# Side-chain swaps in a nanobody against a Methylobacterium protein

The starting design was a 124-residue nanobody (VHH) set against a mostly helical surface of its target, a Methylobacterium protein of unassigned function, or possibly one domain of it. All structures and binding outcomes here came from a structure prediction model, and none was measured in an experiment.

Target sequence: MNEMIAQPSPSSDPARLALTESALAAADGLWRAEMLRNYGPDGVLSYAYAPEGQGGLGTLLRRTYEARRIAIALWRQERRRG

Starting nanobody: EVQLVESGGGVVQPGGSLRLSCAASGFTFSNSIMYWYRQAAGIERELIAAIFSGSITGYVDSVKGRFTISRDNSENTMYLQMNSLRAEDTGLYYCARLEIPGDFSEETDFSKSWGQGTLVTVSS

Predicted complex (target, then binder):
């Protein structure tokens, strides 16, 4: 979005929004670290939206991907309330 | 040594309830994302719920409103309250962890990330 896409409302629950932002930042960082480990420095650029960015079942990459996917969904839901 | 021990599974009728537990040791539980997965016969293990902080939880659509994930950091235990159980909920239930911050250089063998599971059977 334009400059205003992600501005949450101050009247929402800012503590819960901050928790979802923190969870997303942590999960994204772990996922990016796993992408680097699995695919090298260009992994995110090459594969962020490809099946390779999801990882195989039971892999550490898959766990970080799943955490990130859930964190994005929760953050989006909380932003919408606000 | 990291250990995850699932318990609380059993045989119930459709519409019944069960509460699963995941006893954890060997890592910093309070700093970890915890997950429940399930695996039905002939199907890939699937994520069903995750818990980040004490108040932040996420669910797949098939269990939303019926299942509640929770944790007790003082007991290093995660729970899954399962209500309104259906035949399709039958399967082996596993917990899993993801530590934050993560240094996975020594612990990348994903086969060590799973416990024995606890069996849930929903049948009439």
């Amino acid at each position: 979005m334009n400059e205003m896409i992600a501005q949450p409302s101050p009247s929402s629950d800012p503590a819960r929004l901050a928790l979802t932002e923190s969870a997303l930042a942590a999960a994204d960082g772990l996922w990016r670290a796993e992408m680097l480990r699995n695919y090298g420095p260009d992994g995110v650029l090459s594969y962020a939206y490809a099946p390779e960015g999801q990882g195989g079942l039971g892999t550490l990459l898959r766990r970080t991907y799943e955490a990130r996917r859930i964190a994005i969904a929760l953050w989006r839901q909380e932003r919408r309330r606000g | 040594e990291v250990q995850l021990v699932e318990s609380g599974g059993g045989v119930v009728q459709p519409g019944g309830s069960l509460r699963l537990s995941c006893a954890a040791s060997g890592f910093t539980f309070s700093n970890s994302i915890m997950y429940w997965y399930r695996q039905a016969a002939g199907i890939e293990r699937e994520l069903i719920a995750a818990i980040f902080s004490g108040s932040i939880t996420g669910y797949v659509d098939s269990v939303k409103g019926r299942f509640t994930i929770s944790r007790d950091n003082s007991e290093n235990t995660m729970y899954l309250q399962m209500n309104s159980l259906r035949a399709e909920d039958t399967g082996l239930y596993y917990c899993a962890r993801l530590e934050i911050p993560g240094d996975f250089s020594e612990e990348t063998d994903f086969s060590k990330s799973w416990g024995q599971g606890t069996l849930v059977t929903v049948s009439s």

Residues are numbered sequentially along each chain, without an antibody numbering scheme.

All three binding loops reached the target. In CDR1, Y35 lay against target R63 and A67. In CDR2, F52 sat among target A23, A67, I70, A71 and L74, while I56 met target R16 and L19. CDR3 gathered L98, I100 and F104 around target L30, and hydrogen-bonded to target R63 through S113 and the backbone of R97. From the framework, Y37 hydrogen-bonded to target E66, L47 rested on that same glutamate, and E44 touched target L57.

## CDR2 against the target helices

The swap G58->L in the binder's CDR2 was predicted to weaken binding relative to the start. The glycine had only grazed target I70 and L74, and with leucine the model could not place the nanobody reliably. Leucine would ordinarily suit such hydrophobic neighbors, so the position may have lacked room for a side chain or needed glycine's backbone freedom.

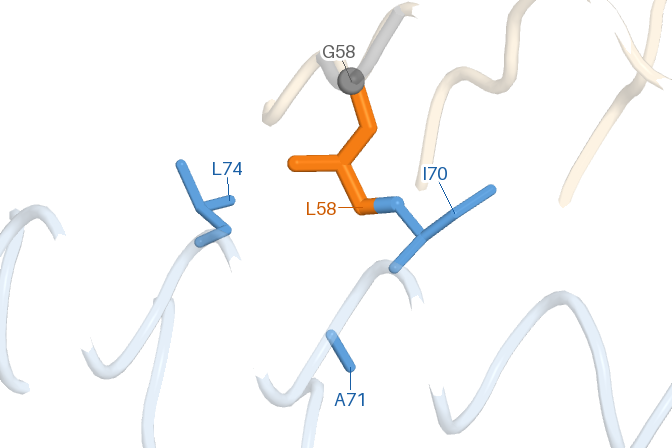
Binder G58->L beside target I70, A71 and L74, with the old side chain in gray, the new one in orange and target residues in blue. Only one of the repeated predictions is pictured each time, with dashes for its possible hydrogen bonds; the description keeps to bonds found in a majority of the models.

A50->Y, also made on the starting design, was computed to be unfavorable. Alanine had made glancing contact with target I70, whereas the tyrosine design had no dependable binding geometry. A phenol ring was probably too much bulk for a space that had held a methyl group.

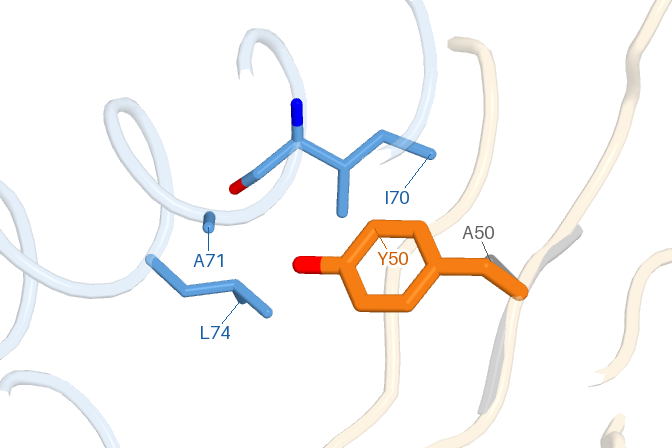
Binder A50->Y, laid onto the earlier design's pose, with target I70, A71 and L74.

With F52->Q, the nanobody was less likely to bind, by the model. Phenylalanine had covered a nonpolar patch formed by target A23, A67, I70, A71 and L74, and the glutamine design yielded no trustworthy complex. A flexible, polar amide was presumably a poor substitute for a ring on this surface. The start remained the working design.

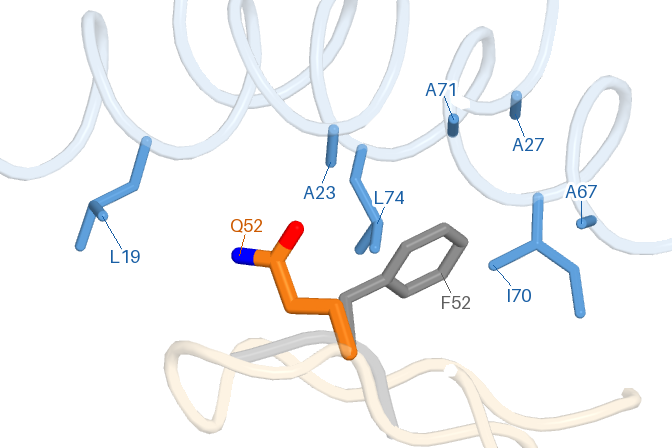
Binder F52->Q, superimposed on the earlier pose, among target L19, A23, A27, A67, I70, A71 and L74.

S55->G was predicted to strengthen binding greatly. Serine had brushed target R16, and glycine kept no consistent contact of its own. Elsewhere, binder I56 gained target T20, and binder T108 met target R37 and formed a backbone-to-backbone hydrogen bond with target L60, while binder F104 left target L30. Glycine may have let CDR2 turn more easily and so reseated the nanobody. The swap was carried into the working design.

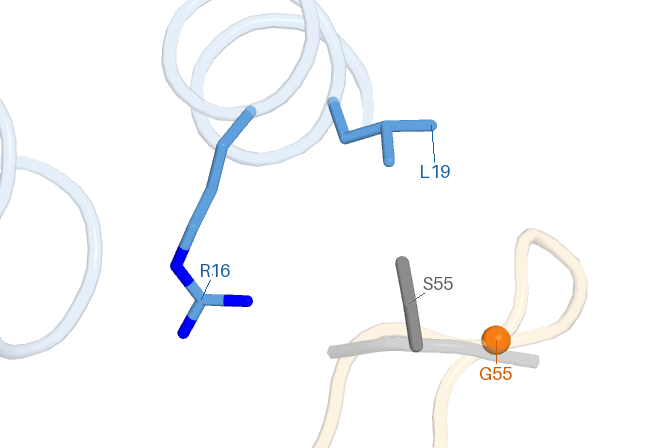
Binder S55->G shown with target R16 and L19.

## CDR1 and CDR3 around target R63 and L30

In CDR1, Y35->L was computed to be strongly favorable. Tyrosine had leaned on target R63 and hydrogen-bonded to its backbone; leucine kept the packing without the bond. Binder I33, A50 and F52 picked up contacts with target A27, I70 and L74, respectively. Meanwhile F52 lost target A67, and binder T108 gave up its links to target R37 and L60. The smaller side chain plausibly allowed nearby nonpolar surfaces to fit together better. L35 joined G55 in the working design.

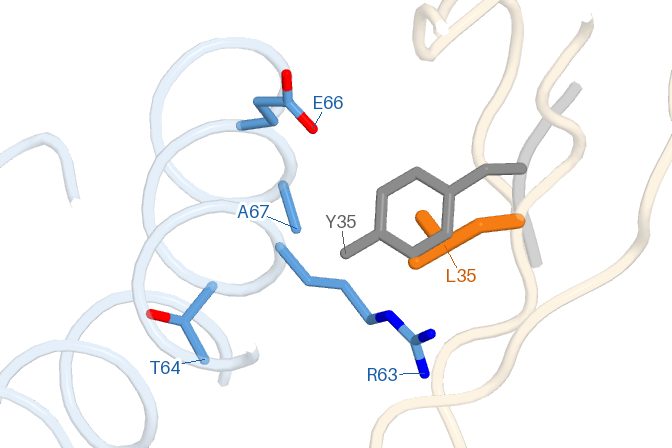
Binder Y35->L next to target R63, T64, E66 and A67.

The design carrying R97->Y in CDR3 was less likely to bind than the working design, by the model, and was set aside. Both residues made the same hydrogen bond to target R63 through their backbone, so the contacts did not explain the decline. Removing a positive charge near a target arginine might have seemed helpful, but the binder's arginine may have had a role in shaping its own loop.

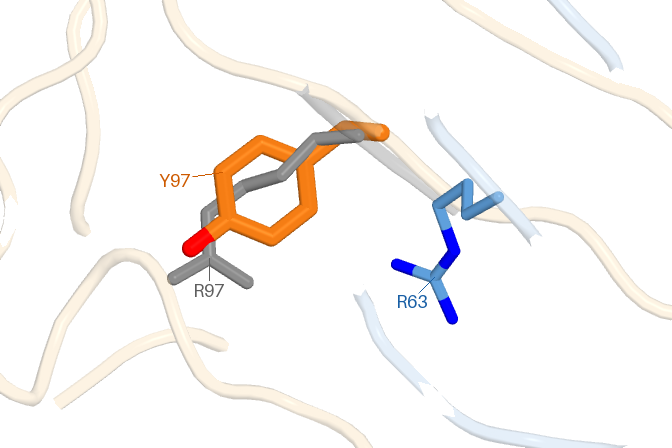
Binder R97->Y alongside target R63.

F110->R left predicted binding about unchanged. The phenylalanine had lain across target G58, T59, L60 and R63, while arginine found no lasting partner on the target. That so broad a contact could go without a clear cost suggested that it was not essential, though the contacts did not show what made up for it. The working design kept F110.

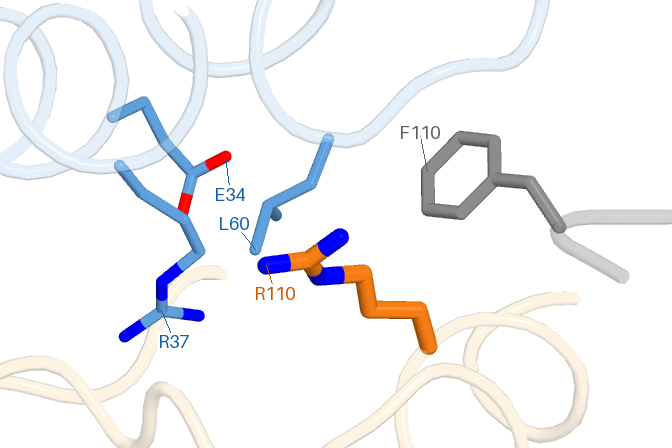
Binder F110->R, with the old binder laid onto the new pose and target E34, R37 and L60 drawn.

The CDR3 swap P101->R was predicted to strengthen binding. Proline had only skimmed target L30, and arginine held no stable contact with the target, so no new interaction accounted for the gain. Releasing proline's constraint on the backbone, or putting a charged group at an exposed position, could have helped. The working design now carried L35, G55 and R101.

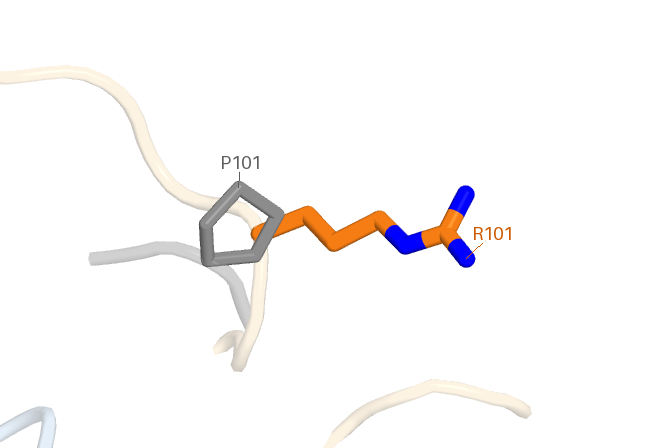
Binder P101->R, with no target residue near enough to be drawn.

## CDR2 and the surface around target I70 and L74

Binder G58->T was computed to be highly unfavorable. Where glycine had lightly touched target I70 and L74, threonine pressed directly on I70. At the same time, binder A50 lost its contact with that isoleucine and binder I33 came away from target A27. The branched side chain seemed to act as a wedge, making a local contact at the expense of the wider fit.

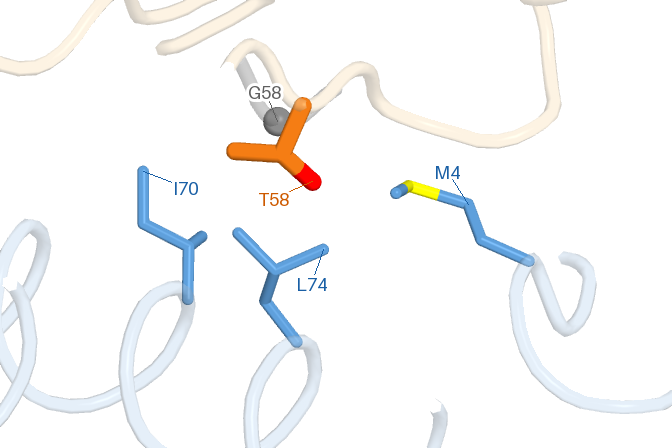
Binder G58->T in the vicinity of target M4, I70 and L74.

After F52->Y, the design was about as likely to bind as before, by the model. In the working design, phenylalanine contacted target A23, I70 and A71. Tyrosine retained these, added target L74, and hydrogen-bonded to the backbone of target A67 and A71. The shared ring apparently did the important work, and the new bonds may only have repaid the cost of taking a hydroxyl out of water. F52 stayed.

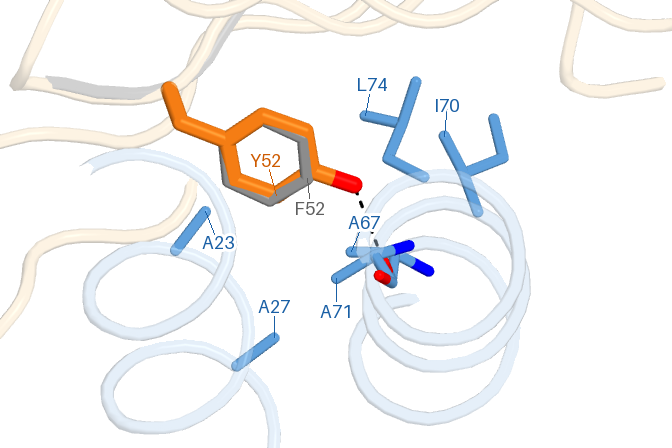
Binder F52->Y amid target A23, A27, A67, I70, A71 and L74.

I56->L was computed to be roughly neutral and was not adopted. Isoleucine had rested on target R16, L19 and T20; leucine held on to T20 and traded the others for target L74. This edge of the interface appeared to accept either shape of aliphatic side chain.

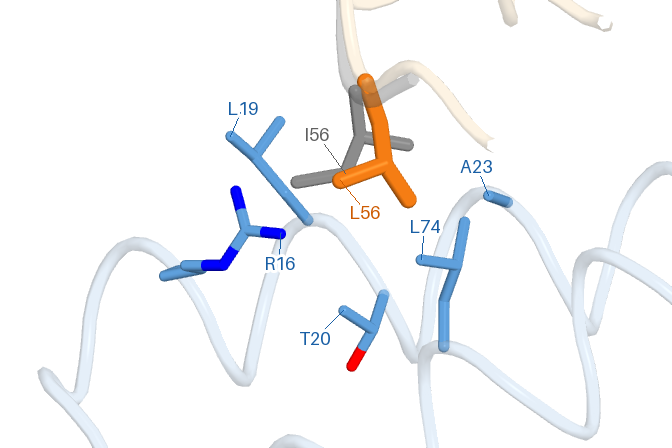
Binder I56->L with target R16, L19, T20, A23 and L74.

F52->V was predicted to weaken binding sharply. The ring had bridged target A23 on one helix and target I70 and A71 on another, and with valine the model settled on no convincing arrangement. Valine is hydrophobic too, but it probably lacked the reach and flat face needed to span the patch.

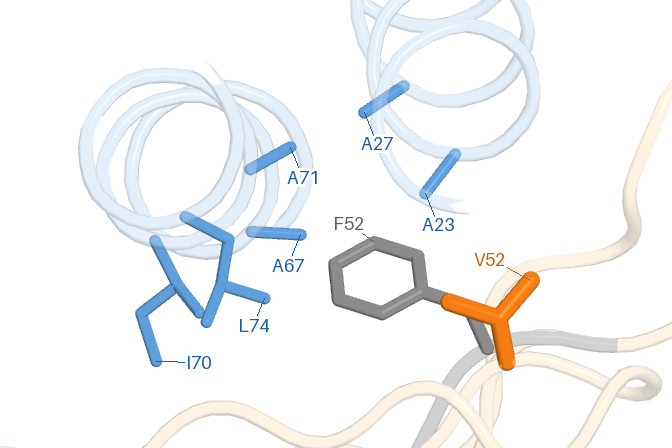
Binder F52->V, overlaid on the earlier pose, with target A23, A27, A67, I70, A71 and L74.

The binder swap G58->D made binding less likely, by the model. Aspartate turned glycine's faint contacts with target I70 and L74 into closer packing, but binder A50 lost its hold on I70. A carboxylate is costly to bury against nonpolar side chains. Since leucine and threonine had also fared worse here, however, the common problem was more likely the loss of glycine's small size or flexibility than charge alone.

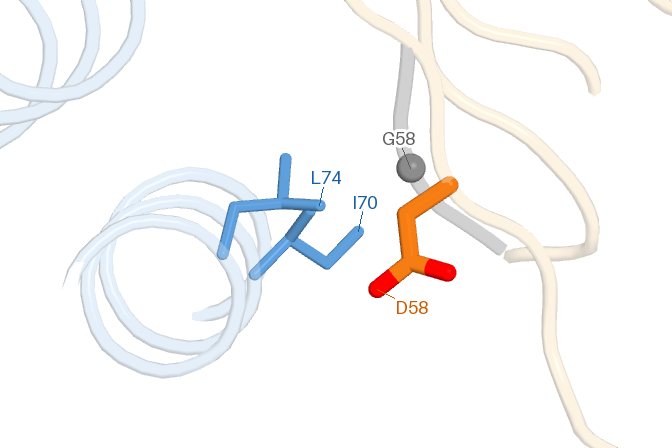
Binder G58->D facing target I70 and L74.

For F52->A, the computed effect was very unfavorable. Only a methyl group remained in place of the side chain that had covered target A23, I70 and A71, and the nanobody's placement became uncertain. The result fitted the idea that the ring anchored CDR2, with alanine leaving the patch largely unfilled.

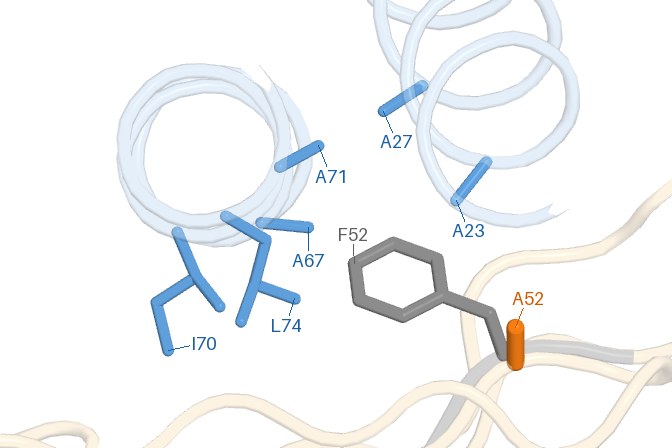
Binder F52->A, placed on the earlier pose, near target A23, A27, A67, I70, A71 and L74.

## CDR1 and CDR2 near target A23 and A27

I33->Q in CDR1 was predicted to weaken binding. Isoleucine had sat against target A27, whereas glutamine made only marginal contact with target A26 and L30. The CDR3 contacts shifted too: binder L98 gained target A67, binder E99 gained target L30, and binder I100 exchanged target A26 for L60. These additions apparently did not make up for losing a nonpolar fit against the small alanine, and I33 was retained.

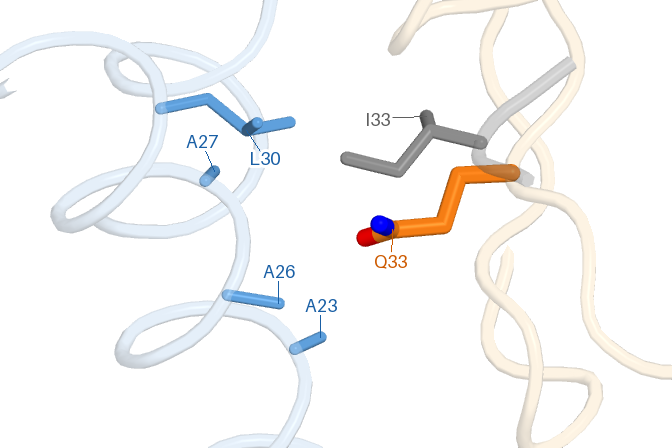
Binder I33->Q opposite target A23, A26, A27 and L30.

With F52->M, the design was far less likely to bind, by the model. The ring's packing against target A23, I70 and A71 gave way to a complex too uncertain to interpret. Methionine is nonpolar and fairly close to phenylalanine in size, so the result pointed to a need for a rigid, flat aromatic group beyond hydrophobic bulk alone.

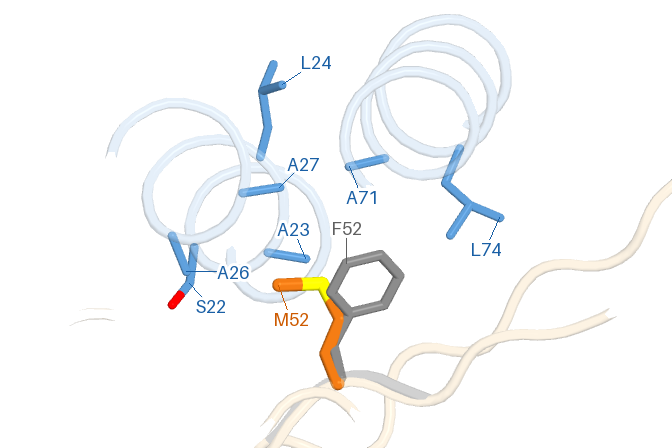
Binder F52->M, aligned to the earlier pose, with target S22, A23, L24, A26, A27, A71 and L74.

## The interface as a whole

The highest-ranked design of the series combined Y35->L, S55->G and P101->R. It was predicted to bind far better than the start, and its interface was modelled with confidence.

Final nanobody: EVQLVESGGGVVQPGGSLRLSCAASGFTFSNSIMLWYRQAAGIERELIAAIFSGGITGYVDSVKGRFTISRDNSENTMYLQMNSLRAEDTGLYYCARLEIRGDFSEETDFSKSWGQGTLVTVSS

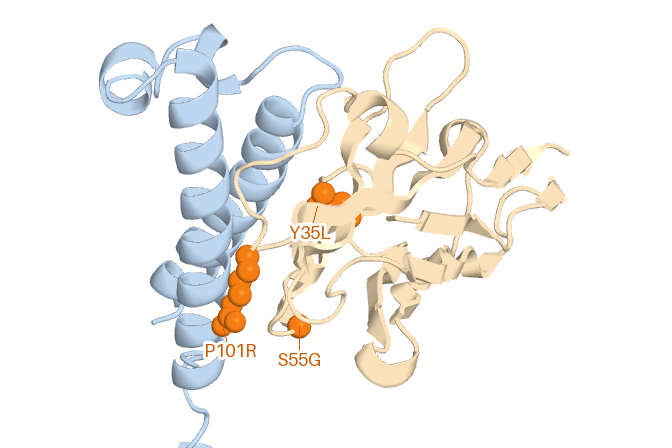
The whole final complex, with the target in pale blue, the binder in pale orange and the side chains that differ from the start as orange spheres.

The predictions favored an aromatic ring at binder position 52, spanning target A23, I70 and A71. Phenylalanine and tyrosine served about equally, while glutamine, valine, alanine and methionine all fell short. Beside that ring they favored small residues: alanine over tyrosine at binder 50, glycine over serine at 55, and glycine over leucine, threonine or aspartate at 58. Aliphatic side chains suited the surrounding positions, with isoleucine at binder 33 against target A27, leucine at binder 35 against target R63, and either one at binder 56 near target T20.

Target R63 was the other hub of the final model. Binder L35, A96, L98, F110 and W114 surrounded it, and S113 and the R97 backbone hydrogen-bonded to it. Binder Y37 and L47 engaged target E66, while L98 and I100 reached target L30 and A26, although these binder positions were never varied. Within CDR3, the predictions preferred arginine to tyrosine at 97 and to proline at 101, for reasons the contacts left open, and they tolerated arginine at 110.

By the model, the things to avoid were losing the ring at binder 52, adding bulk at 50 or 58, and putting a polar side chain such as glutamine at 33. Extra contacts at a swapped position were a poor guide to the outcome. Both large predicted gains came from smaller residues that seemed to let their neighbors fit the target better.